The target, transcription factor E2F2 from Araneoidea: MEIVSGKGVDKPRYDTSLGQLTKKFLKLLSDATDGIINLNAACTRLAVPKRRLYDITNVLEGIGLIQKKSRNNIQYMGRSIFML

The starting antibody Fv: VH: EVKLHQSGAELVNPGASVKISCKAPGYSITNSIIEWVKQRPGHGLEWIGEILPLFDFTNYNEKFKDKATFTADTSSNTAYMQLSSLTSDDSAVYYCAKDSKGYWGQGTTVTVSS VL: DIELTQSPSSMYASLGERVTITCKASQDIRKFLNWFQQKPGKSPKTLIYHATNLADGVPSRFSGSGSGQDYSLIISSLEFEDMGIYYCLQALGSPPTFGGGTKLELK

Modelled complex:
Amino acid sequence: MEIVSGKGVDKPRYDTSLGQLTKKFLKLLSDATDGIINLNAACTRLAVPKRRLYDITNVLEGIGLIQKKSRNNIQYMGRSIFML
Amino acid sequence: EVKLHQSGAELVNPGASVKISCKAPGYSITNSIIEWVKQRPGHGLEWIGEILPLFDFTNYNEKFKDKATFTADTSSNTAYMQLSSLTSDDSAVYYCAKDSKGYWGQGTTVTVSS
Amino acid sequence: DIELTQSPSSMYASLGERVTITCKASQDIRKFLNWFQQKPGKSPKTLIYHATNLADGVPSRFSGSGSGQDYSLIISSLEFEDMGIYYCLQALGSPPTFGGGTKLELK
Repeated sequence: MEIVSGKGVDKPRYDTSLGQLTKKFLKLLSDATDGIINLNAACTRLAVPKRRLYDITNVLEGIGLIQKKSRNNIQYMGRSIFML
Repeated sequence: EVKLHQSGAELVNPGASVKISCKAPGYSITNSIIEWVKQRPGHGLEWIGEILPLFDFTNYNEKFKDKATFTADTSSNTAYMQLSSLTSDDSAVYYCAKDSKGYWGQGTTVTVSS
Repeated sequence: DIELTQSPSSMYASLGERVTITCKASQDIRKFLNWFQQKPGKSPKTLIYHATNLADGVPSRFSGSGSGQDYSLIISSLEFEDMGIYYCLQALGSPPTFGGGTKLELK
């Protein structure tokens, strides 16, 4: 079995569940008609606690991809990134 | 001075594929969204989609979802767009672009022979 | 998709003239509108972002205005290097979409 260690089952790719969750969150944002998503709605759609989304939104805000409009509303800035 | 450098012009047969590169010398693309844009001769501009290499996140215009595929190689600081199943409608100039400082590639002309 | 209608599709203007190009969106786009200039044989260049903000390195004779569905690009005093094609882009809806362009030529 053995070579399985580290490659087959035990080791996530680059992964991280946070990385995959971030891709899903970015997709929700990019699909929103006005680029705005409510964090409570995102928690429901992604089936995760709000604190997990805060980890993601802090990173995305740090790289300029989102702007927090209010405590619970996020504006996607990706379509505008040409402009920033 | 930093610009995006795209691969050269392509003349290809219908049904073939091409892969256009977009290199960002001097700047990392890892945390950047790279946009791809189509311009047909004498026509306007169309947004094809975008890639954020950090998360391997891609977002495609529905019109191009079966036509274009984005990848990136962060070690070579290069983004790629592959266009498949080429037809005459795919003959165009293709641009990559990065952030508001006006980092556009010089364009790559693709000509699909009839 | 959100449609953008630019007017005029082409125009002639004299050096020193004030030029106004308009872009009308099919729905409210909340100032998520950008303006680009494309000179012959060149890549597009960002002029204005978020309806009113001048991009770095763009001459101050360029300005943008508007809200809701109605937006304008203004060149206060036309210079020779301003010839080219101007495009608007809405960045609110998915997908982002461009206007049809306005060709600006010297009279």

The site combines helical residues such as Thr22, Leu26 and Ile63, strand residues Gln75 and Tyr76, and loops that include Asp34 and the tail from Met77 to Leu84. Antibody residues are marked VH or VL and numbered sequentially along each chain; unmarked residues belong to the target. All structures and outcomes here are computed rather than measured. Each design is compared with its parent, the best design up to that point.

## Design 1

VH F57L + D99I appears highly detrimental to predicted binding. In the parent, VH Phe57 in CDR-H2 rests against Leu26 and Lys27, while VH Asp99 only grazes the tail. Leucine may cover the helix less well than a ring, but the variant cannot be placed reliably, so the cause is uncertain.

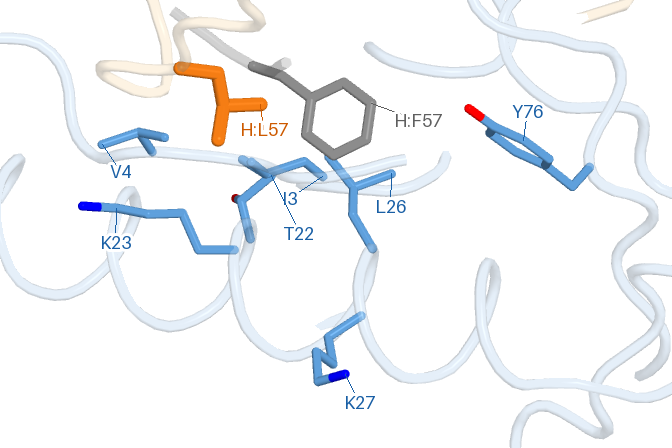
VH F57L near Leu26 and Lys27, with the old side chain gray, the new one orange and target residues blue. In every panel, a dashed line is a polar contact in that particular model; the description keeps to bonds found in a majority of the models.

## Design 2

For VH D56Q + VL R30V + N34E, predicted binding worsens sharply, and no reliable pose emerges. VL Arg30 hydrogen-bonds to Gln75 and the Asp34 backbone, which a valine side chain cannot do. The other mutations remove a negative charge near Lys23 and add one beside Met83, and either could contribute.

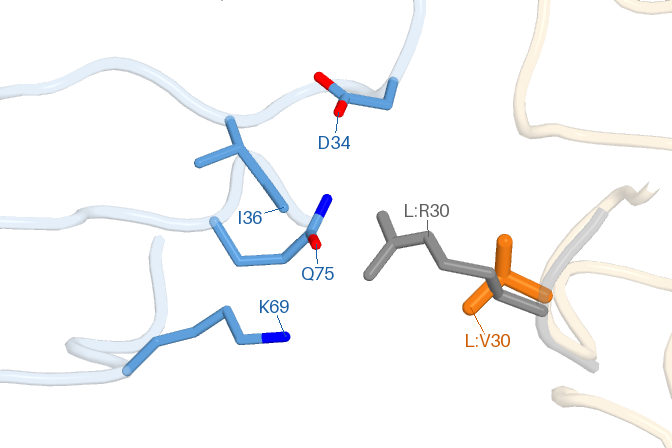
VL R30V, superimposed on the parent's pose, near Asp34, Lys69 and Gln75.

## Design 3

Versus the parent, VH F55Y + S100G + VL S94N is predicted to be the stronger binder. VH Tyr55 extends the old ring's contact with Thr22 to Gly19 and Leu26. VL Asn94, longer than serine, hydrogen-bonds to the Ser30 backbone and lies against Arg79. These gains seem to outweigh the loss of VH Ser100's hydrogen bonds to the backbone of Phe82 and Leu84. This design becomes the parent.

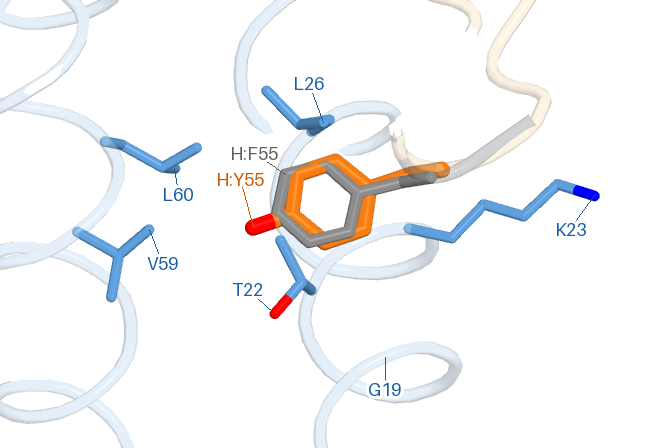
VH F55Y beside Gly19, Thr22 and Leu26.

## Design 4

With VH G102F + VL L92K + N94I in place, predicted binding falls steeply, leaving no dependable pose. Isoleucine cannot make VL Asn94's side-chain hydrogen bond. Lysine replaces VL Leu92, which packs against Asp34, with a positive charge near Arg79, and VH Phe102 adds bulk near Ile81. Any of these could be responsible.

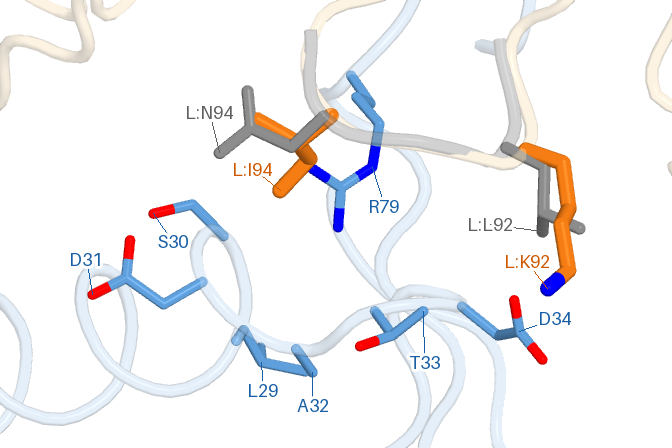
VL N94I and L92K, superimposed on the parent's pose, near Ser30, Asp34 and Arg79.

## Design 5

VH A97G + VL L89R + P96A appears beneficial to modelled binding. VL residue 89 trades packing against Phe82 for a hydrogen bond to the Arg79 backbone. The smaller VH Gly97 and VL Ala96 largely withdraw from Ile81 and Arg79, respectively, while framework VH Trp47 now meets Arg79. Trimming these side chains may let the tail settle between the domains. All three mutations are carried forward.

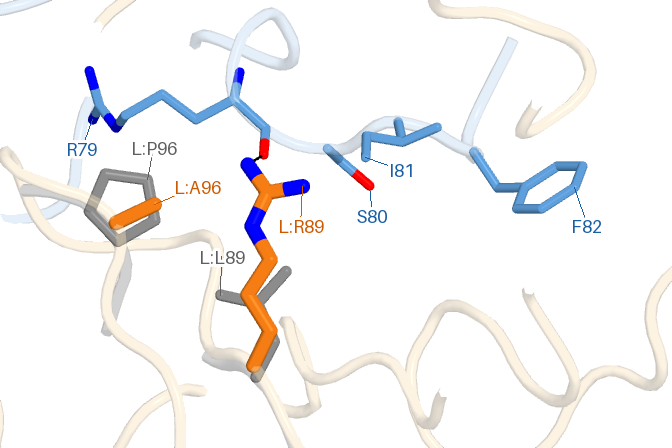
VL L89R and P96A beside the tail from Arg79 to Phe82.

## Design 6

For VH D56G + F57W + VL Q27E, computed binding worsens greatly. Glycine gives up the salt bridge that VH Asp56 makes with Lys23 in the parent. VH Trp57 touches more of the target than phenylalanine did, including Met1 and Phe82, but in a different pose, so these are not simply added contacts. VL residue 27 is peripheral throughout.

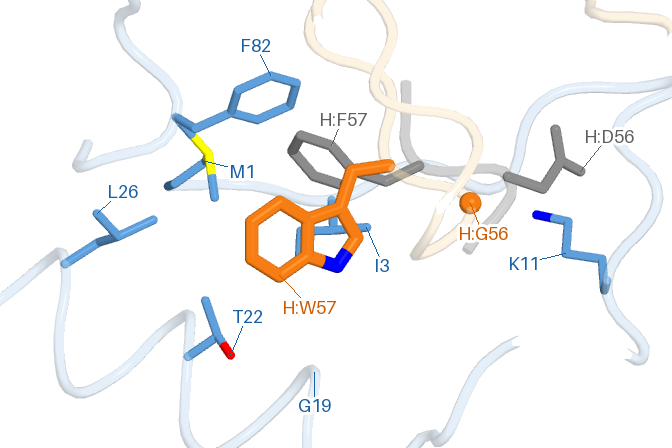
VH F57W and D56G near Met1, Thr22, Leu26 and Phe82, with the parent superimposed on the new pose.

## Design 7

Versus the parent, VH L54K + G102A + VL N94D is expected to be a far weaker binder. VL Asp94 forms a salt bridge with Arg79 but loses asparagine's hydrogen bonds to Ser30 and Asp31. VH Lys54 reaches Val59, and VH Ala102 makes a backbone hydrogen bond with Phe82. The pose shifts, however, breaking the bond from VH Glu50 to Tyr76. The new contacts apparently fail to compensate.

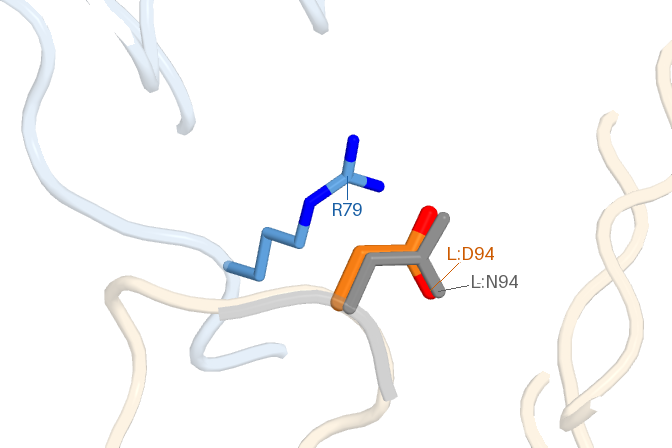
VL N94D beside Arg79, with the parent superimposed on the new pose.

## Design 8

With VH E50Y + VL Y49S in place, predicted binding drops sharply. VH Tyr50 still hydrogen-bonds to Tyr76 but lacks glutamate's negative charge near Arg79. VL Ser49 touches Leu84 instead of covering Met83 with an aromatic ring. Either the charge or the ring may be missed.

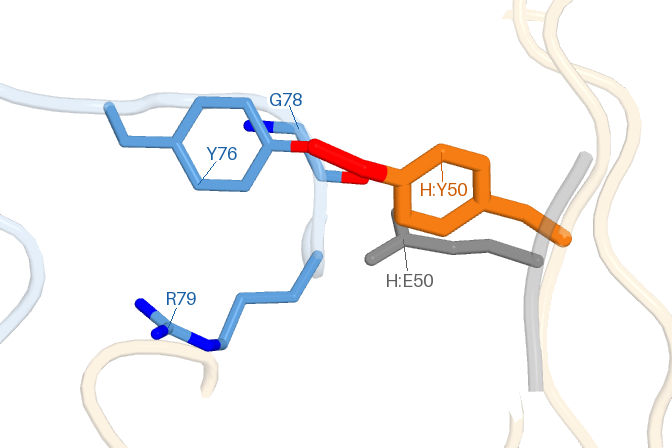
VH E50Y near Tyr76, Gly78 and Arg79.

## Design 9

VH Y55R + VL L92T appears very damaging to predicted binding, and the pose becomes uncertain. Arginine puts a charge where VH Tyr55 lies against Gly19 and Thr22, in largely nonpolar surroundings. Threonine shortens the VL side chain that packs against Asp34. Both are plausible poor fits.

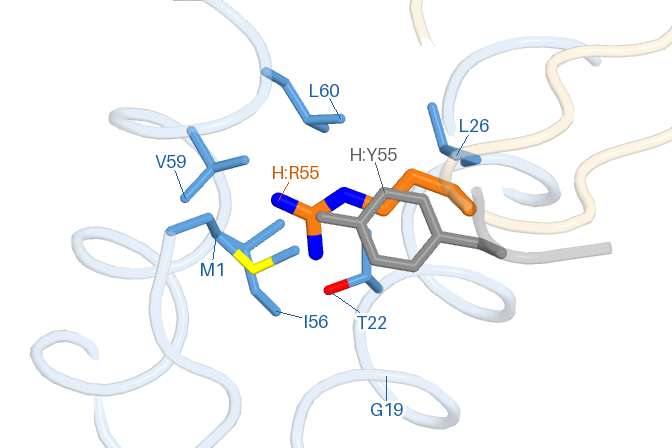
VH Y55R, superimposed on the parent's pose, near Gly19, Thr22 and Leu26.

## Design 10

For VH Y55L + F57W + D99W, modelled binding deteriorates markedly. VH Leu55 keeps Thr22 but loses Gly19, VH Trp57 reaches Phe82, and VH residue 99 moves from Ile81 and Leu84 to a patch around Leu65 and Met77. Both designs with VH Trp57 adopt a different pose, suggesting that its larger ring fits the original one poorly.

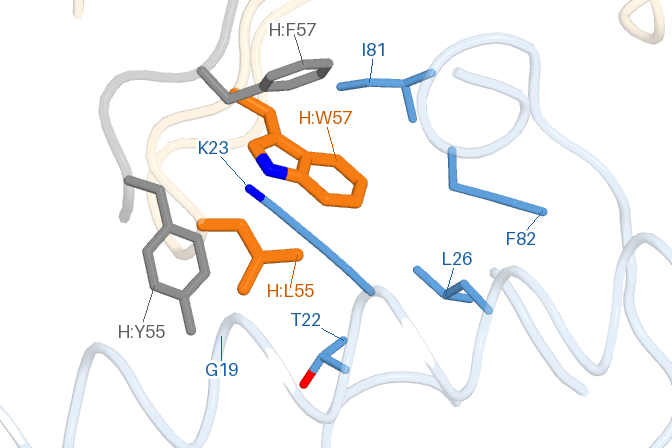
VH F57W and Y55L near Thr22, Leu26 and Phe82, with the parent superimposed on the new pose.

## Design 11

Versus the parent, VH I33L + VL F32I + A91Y is predicted to bind far more weakly. VH Leu33 keeps Leu65 and adds Gly78, and VL Tyr91 touches Arg79 and Ser80 as alanine did. The visible losses are VL Phe32's packing against Gln75 and Met77, which isoleucine does not reproduce, and VH Asn31's contact with Ile63. Losing the ring may be costly.

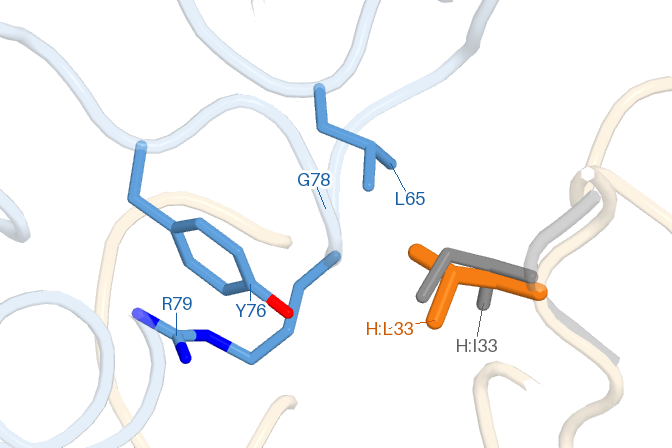
VH I33L near Leu65, Tyr76 and Gly78.

## Design 12

With VL L92G + N94S in place, computed binding falls substantially. Both CDR-L3 residues now only skim the target. Position 92 loses its packing against Asp34 and its backbone bond to Arg79, and position 94 loses its bonds to Ser30 and Asp31. This loop seems to need side chains long enough to reach the surface.

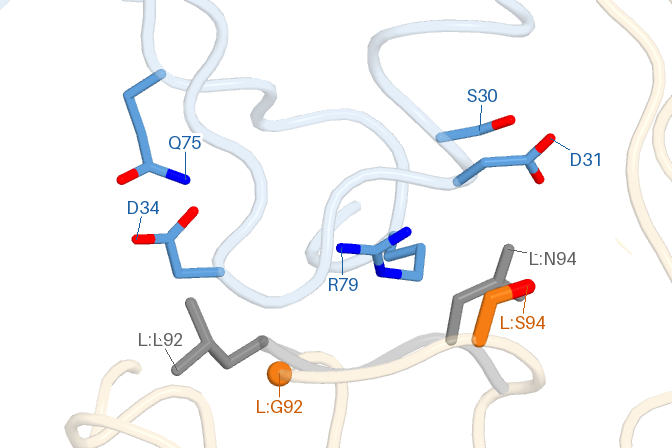
VL L92G and N94S near Ser30, Asp31, Asp34 and Arg79.

## Design 13

VL F32Y + R89M + L92D appears strongly unfavorable for predicted binding. VL Tyr32 leaves Gln75 and Met77 for Lys69 and Met83, and VL Met89 exchanges a hydrogen bond to Arg79 for packing against Ser80. VL Asp92 keeps the backbone bond to Arg79 but no longer packs against Asp34, whose like charge may repel it.

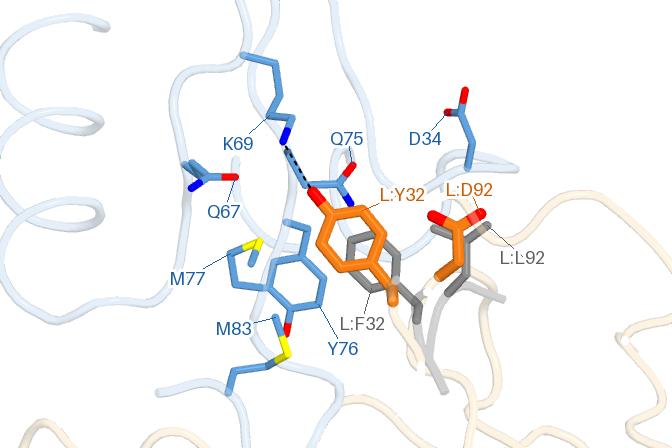
VL F32Y and L92D near Asp34, Lys69, Gln75 and Met83.

## Design 14

For VH N31S + E50L + G100D, predicted binding worsens considerably. VH Ser31 nearly loses touch with Ile63, VH Leu50 cannot hydrogen-bond to Tyr76, and VH Asp100 finds no steady partner. Together with design 8, this suggests that VH position 50 benefits from both hydrogen bonding and a negative charge.

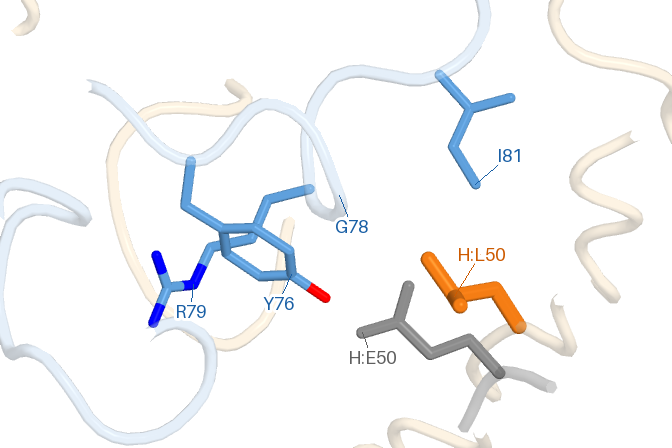
VH E50L near Tyr76 and Arg79.

## Design 15

Versus the parent, VH I33L + VL R89L is predicted to bind more strongly. VH Leu33 again adds Gly78 to Leu65, and the restored VL Leu89 gives up arginine's hydrogen bond to pack against Ser80 and Ile81. VH Glu50 now engages Arg79, and VH Leu52 meets Ile63. This design becomes the parent. In hindsight, design 5's gain may not have depended on arginine, and design 11's loss more likely came from its VL mutations.

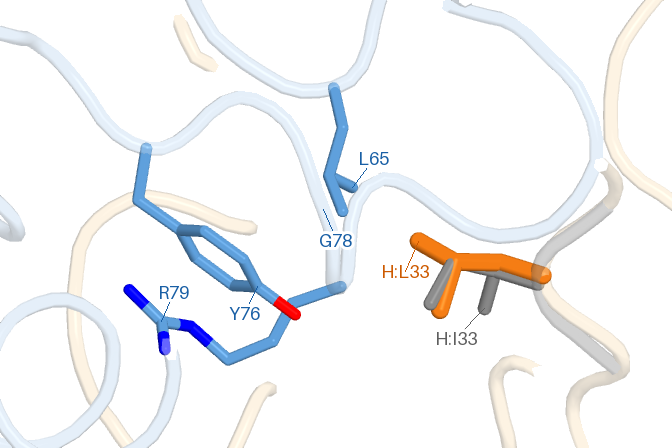
VH I33L beside Leu65, Gly78 and Arg79.

## Design 16

With VH F57K + VL A55F in place, expected binding falls sharply, and the complex cannot be modelled with confidence. Lysine replaces the ring on Leu26 with a positive charge near Lys23 and Lys27, where repulsion is plausible. VL Phe55 also adds bulk where alanine only brushed Met83.

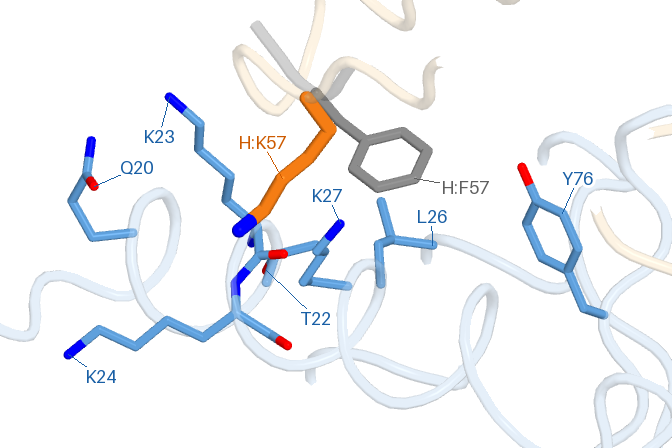
VH F57K, superimposed on the parent's pose, near Lys23, Leu26 and Lys27.

## Design 17

VH L33W + N59V + VL G93Q appears detrimental to modelled binding. VH Trp33 adds a contact with Tyr76, and VH residue 59 remains marginal. VL Gln93 loses glycine's backbone bond to Arg79, while the salt bridge from VH Asp56 to Lys23 also disappears. The extra bulk may disturb neighboring contacts.

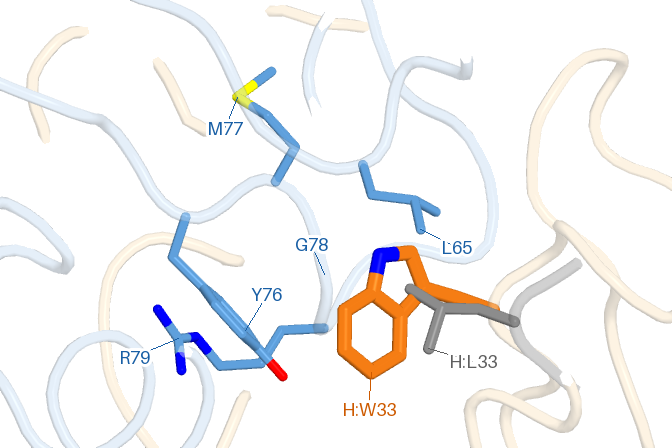
VH L33W near Leu65, Tyr76 and Gly78.

## Design 18

For VH Y103D + VL L89Y + G93L, predicted binding holds roughly steady. VL Tyr89 keeps Ile81 and hydrogen-bonds to the Arg79 backbone, while VL Leu93 trades its backbone bond to Arg79 for packing against Asp34. VH residue 103 has no steady contact in either form. Gains and losses may cancel, and the parent is retained.

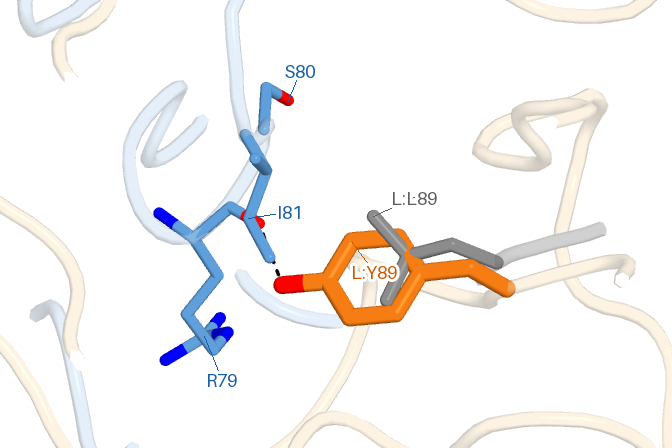
VL L89Y beside Arg79, Ser80 and Ile81.

## What the target favors

Design 15 is the best overall, with a confidently modelled interface and far better predicted binding than the start. It carries VH I33L + F55Y + A97G + S100G + VL S94N + P96A.

Its sequence: VH: EVKLHQSGAELVNPGASVKISCKAPGYSITNSLIEWVKQRPGHGLEWIGEILPLYDFTNYNEKFKDKATFTADTSSNTAYMQLSSLTSDDSAVYYCGKDGKGYWGQGTTVTVSS VL: DIELTQSPSSMYASLGERVTITCKASQDIRKFLNWFQQKPGKSPKTLIYHATNLADGVPSRFSGSGSGQDYSLIISSLEFEDMGIYYCLQALGNPATFGGGTKLELK

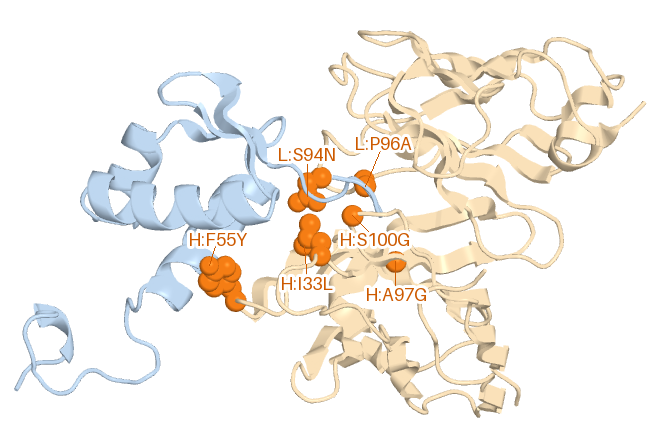
The final complex, with the target pale blue, the antibody pale orange and side chains that differ from the start shown as orange spheres.

The predictions favor an interface centered on Arg79, although no mutation was tested alone. Acidic VH Glu50 bonds to Tyr76 and the Arg79 backbone, VH Trp47 packs against Arg79, and the backbone of VL residues 91 to 93 supplies further hydrogen bonds. Nearby, the models favor small residues at VH 97, VH 100 and VL 96, and leucine at VH 33 and VL 89, though the latter also accommodates tyrosine.

On the helix from Gly19 to Leu26, they favor the rings of VH Tyr55 and Phe57, with VH Asp56 pairing with Lys23. On the VL side, they favor Leu92 against Asp34, the amide of Asn94 bonding to Ser30 and Asp31, Arg30 and Phe32 at Gln75, and Tyr49 over Met83.

The changes to avoid, by the same predictions, are positive charge at VH 55 or 57, tryptophan or leucine at VH 57, and replacement of VH Glu50 or VL Phe32, Leu92 or Asn94. New contacts are a poor bargain in these models when they come with a change of pose.